# Side-chain requirements of a minibinder against a Geothrix hemerythrin family protein

The surface covered by the binder was a largely helical face of a hemerythrin family protein from Geothrix, where a patch of aromatic and aliphatic side chains lay among arginines and acidic residues. A 66-residue minibinder met this face with its second and third helices. All structures and effects on binding described here were computed rather than measured, with each outcome reflecting how a structure prediction model rated the interface.

Target sequence: MAFLSWHQRFSVGHAEIDQQHRRLFELVNHFDDVIQMGMPGELPHIVEDIISLGDAHFRFEEGVIQDTGFPRVAEHRKMHAELLDQIRVMQTRLMAGGHVSHKAVVRFLADWLTNHILREDMEYKPYLRT

Starting binder sequence: LLERVKKMNFTHSEWKSLYHAAQRAFMFYVEYYDDNGGDPDAIAAQDEMLDIMRVVDNKMEELEAQ

In the starting complex, binder Gln23, Phe26, Leu50 and Met53 gathered around target Phe108, while binder Met27 rested against target Gln86, Val89 and Met90. Salt bridges surrounded this core. Each candidate was made from, and compared with, the best design up to that point, called the incumbent.

## 1. Glu61 to Asp

Changing Glu61 to Asp in binder helix 3 was predicted to be beneficial. The glutamate had formed a salt bridge with target Arg9; the aspartate kept it and also paired with target Arg119. The shorter side chain probably held its charge where both arginines could share it. The edit was carried forward.

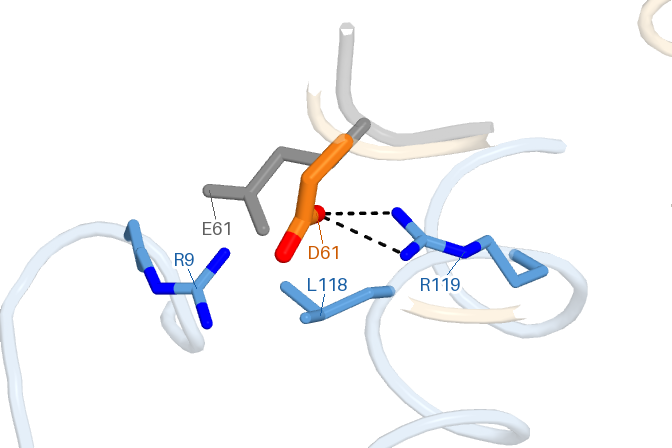
Glu61 to Asp beside target Arg9, Leu118 and Arg119, with the old side chain in gray, the new one in orange and target residues in blue. The close-ups each come from a single predicted structure, whose polar contacts are dashed; only those that persist from model to model count as bonds in the text.

## 2. Asp35 to Glu

The candidate carrying Asp35 to Glu, in binder helix 2, scored below the incumbent and was set aside. Neither acid made a persistent contact with the target in this comparison, so the contacts did not explain the result.

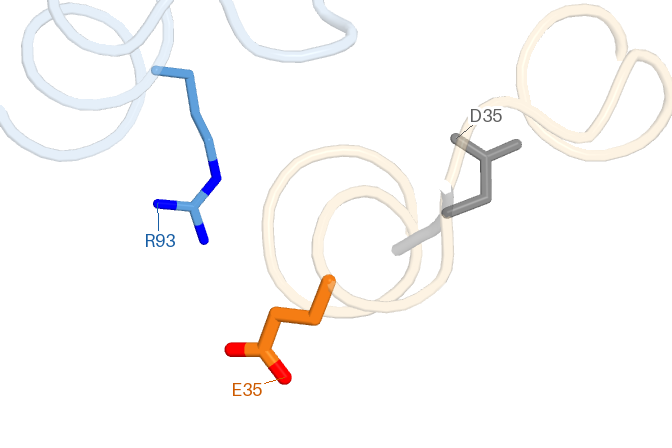
Asp35 to Glu near target Arg93, with the old binder superimposed on the new pose.

## 3. Tyr19 to Phe

Tyr19 to Phe, in helix 2, was predicted to be strongly advantageous. The tyrosine had lain against target Asn115 and hydrogen-bonded to the backbone of target Asp111 and Trp112. Phenylalanine gave up those bonds and packed against both Trp112 and Asn115. Binder Gln23 also gained packing with target Trp112, as did binder Arg24 with target Glu82. Removing the hydroxyl may have let the helix settle closer while avoiding the cost of burying a polar group. This candidate became the incumbent.

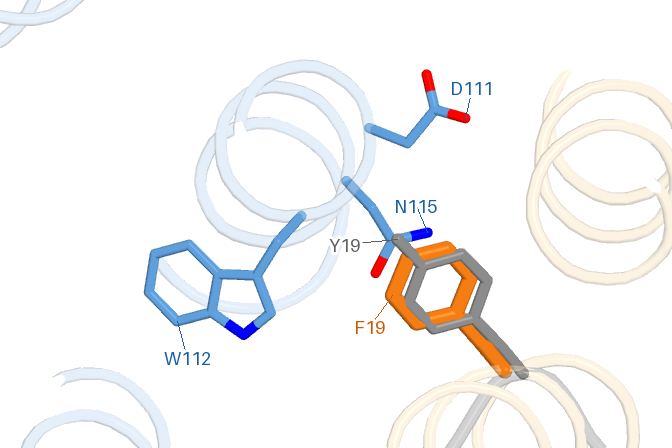
Tyr19 to Phe with target Asp111, Trp112 and Asn115.

## 4. Arg24 to Met

Further along helix 2, Arg24 to Met was predicted to be neutral. Methionine preserved the packing against target Glu82 but could not reproduce the salt bridge, and binder His20 shifted its hydrogen bond from target Glu120 to Glu82. Either the bridge contributed little or the histidine compensated for it. Arg24 was retained.

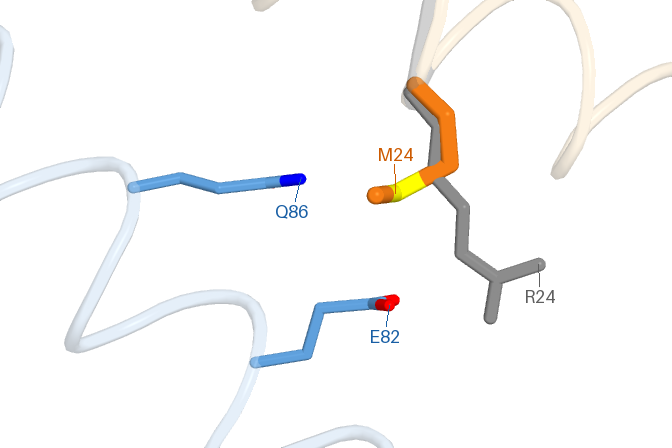
Arg24 to Met alongside target Glu82 and Gln86.

## 5. Phe26 to Trp

With Phe26 changed to Trp in helix 2, the candidate scored far below the incumbent and was discarded. Both rings contacted target Met90, Ala104 and Phe108, but the surrounding interface changed. Binder His20 and Gln23 gained contacts, whereas binder Val30 lost target Arg93 and binder Gln46 lost the target loop residues His99 and Val100. The larger indole plausibly acted as a wedge, lifting one end of the binder from the target.

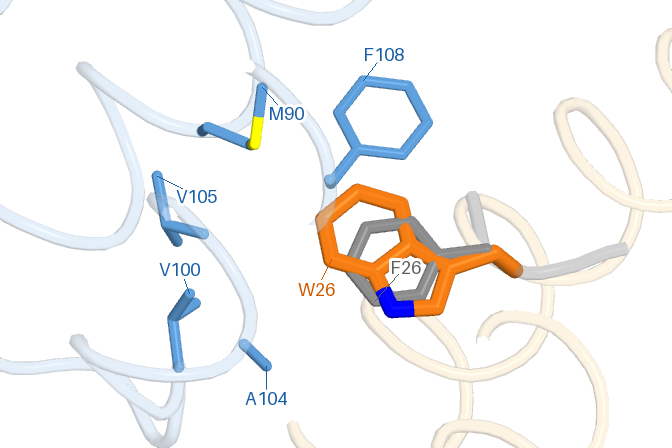
Phe26 to Trp among target Met90, Val100, Ala104, Val105 and Phe108.

## 6. Arg24 to Pro

Arg24 to Pro was predicted to be tolerated, leaving the incumbent in place. Proline lost the salt bridge and only grazed target Glu82 and Gln86. Binder His20 and Gln23 picked up contacts while binder Phe26 and Val30 shed some. Proline usually strains a helix, yet no net penalty appeared. Together with the methionine result, this suggested that the interface depended little on the side chain at position 24.

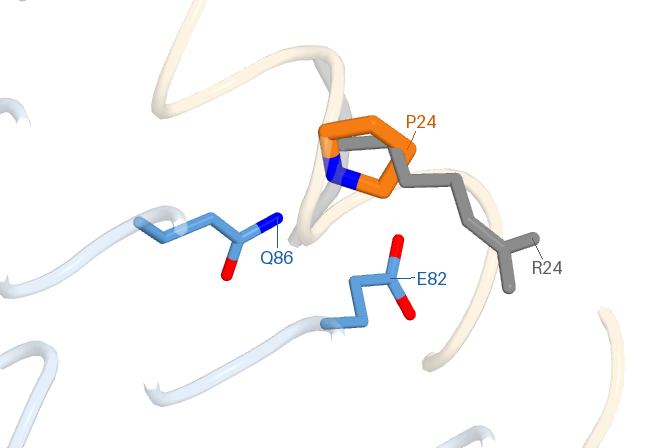
Arg24 to Pro with target Glu82 and Gln86.

## 7. Asp35 to Leu

Changing Asp35 to Leu was predicted to be neutral, and the edit was not kept. The aspartate had only brushed target His99, and leucine found no lasting partner. The negative charge therefore seemed dispensable in this incumbent, which left the earlier glutamate penalty unexplained.

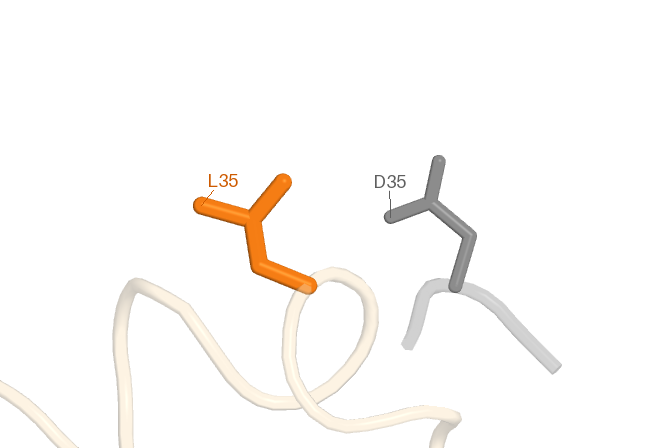
Asp35 to Leu, with the old binder superimposed on the new pose and no target residue near enough to be drawn.

## 8. Met60 to Trp

The candidate with Met60 to Trp, in helix 3, scored about level with the incumbent. Each side chain leaned on target Arg119, and neighboring contacts showed a mixture of gains and losses. This site apparently had room for a large ring but offered it no additional partner. Methionine stayed.

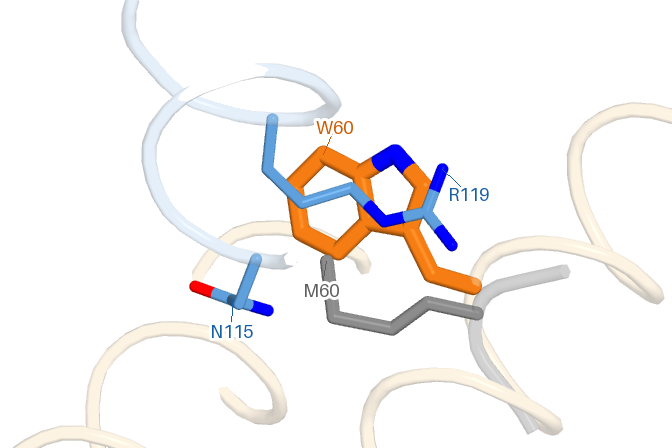
Met60 to Trp beside target Asn115 and Arg119.

## 9. Asp57 to Phe

Asp57 to Phe, also in helix 3, was predicted to be beneficial. The aspartate had made a hydrogen bond to target Asn115, and both a backbone hydrogen bond and a salt bridge to target Arg119. Phenylalanine instead lay across target Thr114, Asn115, Leu118 and Arg119, and binder Lys16 gained a hydrogen bond to the Arg119 backbone. Covering the leucine and the carbon-rich parts of its neighbors probably outweighed polar bonds that had to compete with water. The edit was carried forward.

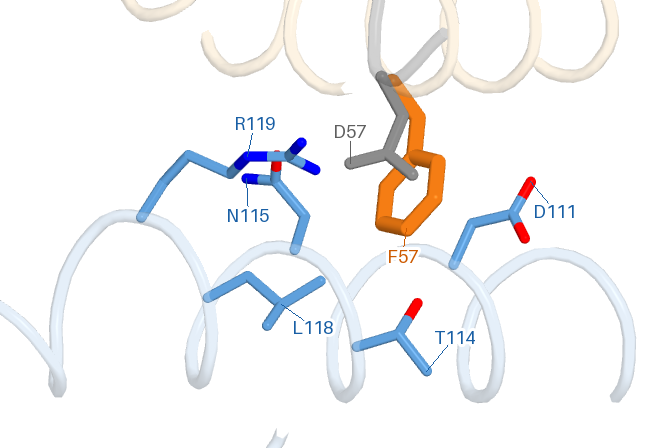
Asp57 to Phe with target Asp111, Thr114, Asn115, Leu118 and Arg119.

## 10. Gln23 to Ala and Tyr33 to Ala

A candidate combining two helix 2 edits, Gln23 to Ala and Tyr33 to Ala, scored above the incumbent. Ala23 still touched target Phe108 but lacked the glutamine's hydrogen bond to target Gln86 and its packing with target Trp112. Ala33 scarcely reached target His99, on which the tyrosine had rested.

Meanwhile, binder Glu31 gained packing with target Arg93. Binder Asp34 met target Gly98 and hydrogen-bonded to the His99 backbone, as binder Gln46 lost its own bond there. Smaller side chains may have allowed a closer approach to this loop, although neither edit could be credited separately. Both were kept.

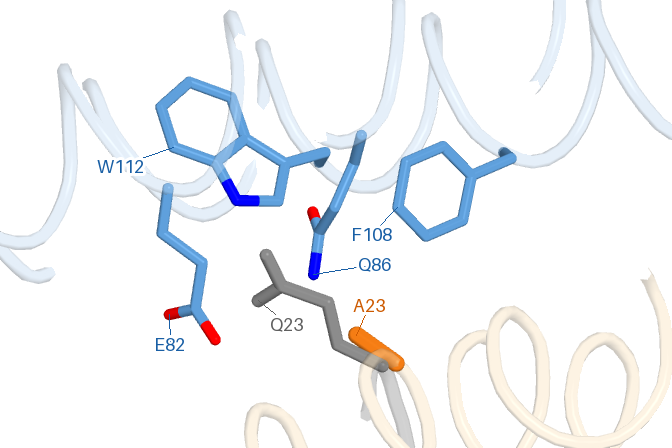
Gln23 to Ala among target Glu82, Gln86, Phe108 and Trp112.

## 11. Glu31 to Asn

In helix 2, Glu31 to Asn was predicted to be neutral. Glutamate had contacted target Val89 and formed a salt bridge with target Arg93. Asparagine lost the valine but remained against the arginine and hydrogen-bonded to it, so an uncharged polar partner appeared sufficient. The incumbent was unchanged.

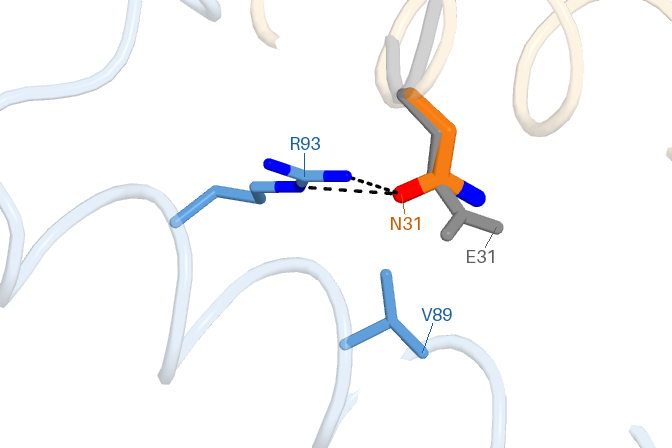
Glu31 to Asn next to target Val89 and Arg93.

## 12. His12 to Glu

His12 to Glu, early in helix 2, was predicted to be tolerated but was not adopted. Both residues made only glancing contact with target Arg119, and the new acid formed no salt bridge to it. Binder Lys16 lost its bridge to target Glu120 without evident cost. An opposite charge at the fringe of the interface seemed to offer little by itself.

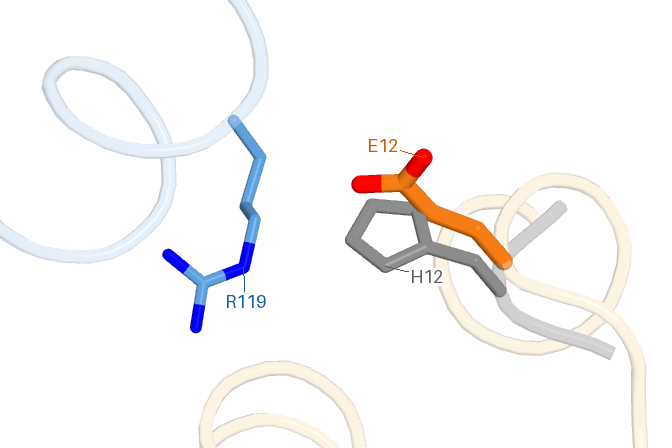
His12 to Glu near target Arg119.

## 13. Phe19 to Ser

Changing Phe19 to Ser was predicted to be deleterious. The ring had covered target Asp111, Trp112 and Asn115, whereas serine hardly reached Asn115. A new contact between binder Met53 and target Asp111 did not make up the difference. Read alongside tyrosine, this result suggested that the site favored both bulk and a nonpolar tip. Phenylalanine was retained.

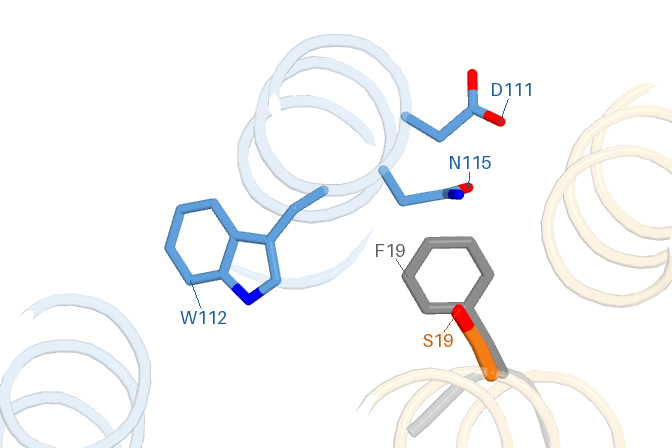
Phe19 to Ser with target Asp111, Trp112 and Asn115.

## 14. Ile43 to Ser

The candidate bearing Ile43 to Ser, in helix 3, scored below the incumbent and was dropped. Isoleucine had rested against target His99, while serine made no sustained contact with the target. The branched nonpolar side chain probably helped to secure the binder against this loop.

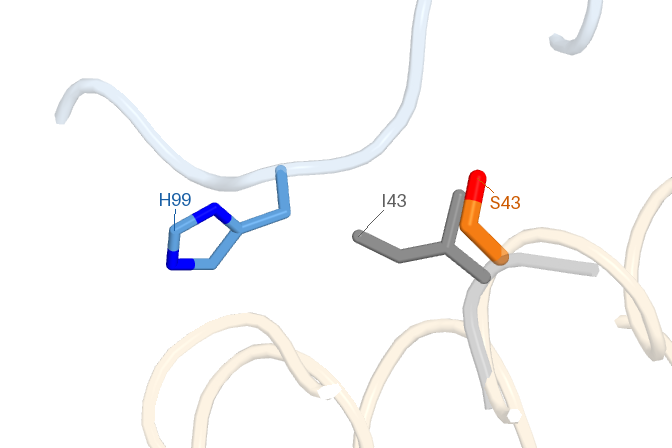
Ile43 to Ser beside target His99.

## 15. Asp47 to Thr

One turn along helix 3, Asp47 to Thr was predicted to be neutral. The aspartate had been only marginally in contact with target Arg107, and threonine had no stable partner, so there was apparently little to lose. Asp47 remained.

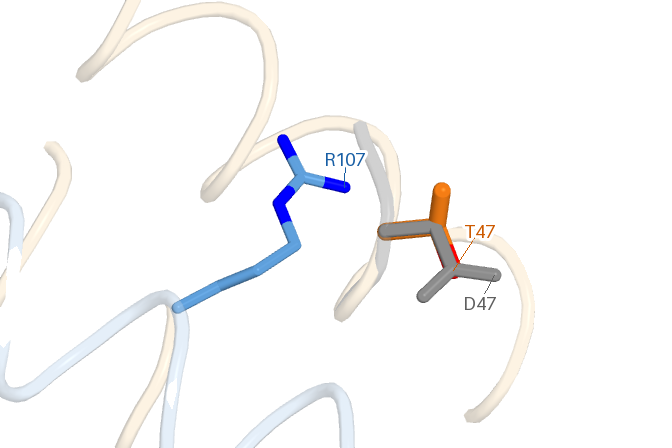
Asp47 to Thr near target Arg107.

## 16. Leu50 to Tyr

Leu50 to Tyr, in helix 3, was predicted to be severely damaging and was rejected. Leucine had fitted against target Ala104, Arg107 and Phe108. Tyrosine kept Arg107 and gained packing and a hydrogen bond with target Asp111, but left Ala104 and Phe108. Binder Asp51 also lost its salt bridge to target Arg107, and binder Ile43 parted from target His99. The long, polar-tipped ring probably could not occupy the leucine's niche and disturbed its neighbors as well.

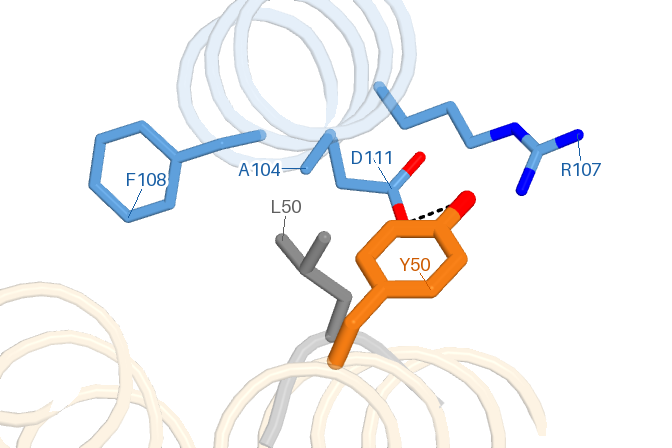
Leu50 to Tyr among target Ala104, Arg107, Phe108 and Asp111.

## The final design

The best design overall was candidate 10, which scored far above the starting binder and had a confidently predicted interface. It carried Tyr19 to Phe, Gln23 to Ala, Tyr33 to Ala, Asp57 to Phe and Glu61 to Asp.

Final binder sequence: LLERVKKMNFTHSEWKSLFHAAARAFMFYVEYADDNGGDPDAIAAQDEMLDIMRVVFNKMDELEAQ

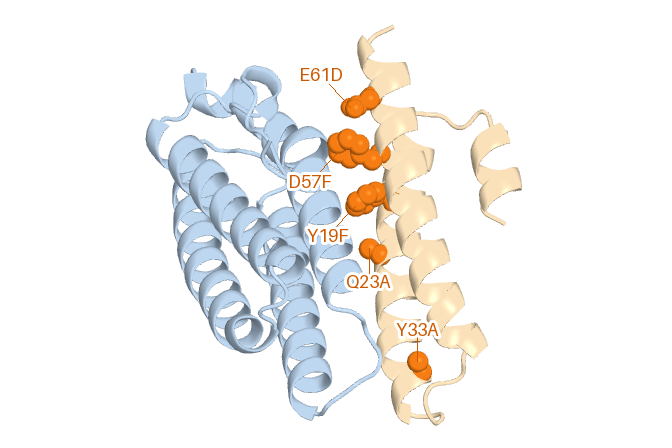
The whole final complex, with the target in pale blue, the binder in pale orange and side chains that differ from the start as orange spheres.

## What the target asked of a binder

The predictions favored nonpolar side chains of closely matched size. Binder Phe26 and Leu50 covered target Ala104 and Phe108, supported at Phe108 by binder Met27 and Met53, which were never varied. Phenylalanine was preferred at binder position 19, against target Trp112 and Asn115, and at position 57, against target Thr114, Asn115 and Leu118. Isoleucine suited position 43 beside target His99, and alanines at positions 23 and 33 were favored as a pair.

Around this core, the modelled interface used complementary charges. Aspartate was preferred to glutamate at binder position 61, between target Arg9 and Arg119. Binder Lys16, Asp34, Asp51, Arg54 and Glu64 also formed salt bridges, although none was edited. Binder positions 12, 24, 31, 47 and 60 accepted the substitutions tried without predicted gain.

The predictions disfavored enlarging Phe26 to Trp or Leu50 to Tyr most strongly. They also disfavored serine at positions 19 and 43 and, for unclear reasons, glutamate at 35. Where well-fitted nonpolar packing competed with a hydrogen bond, at binder positions 19, 50 and 57, they favored the packing each time.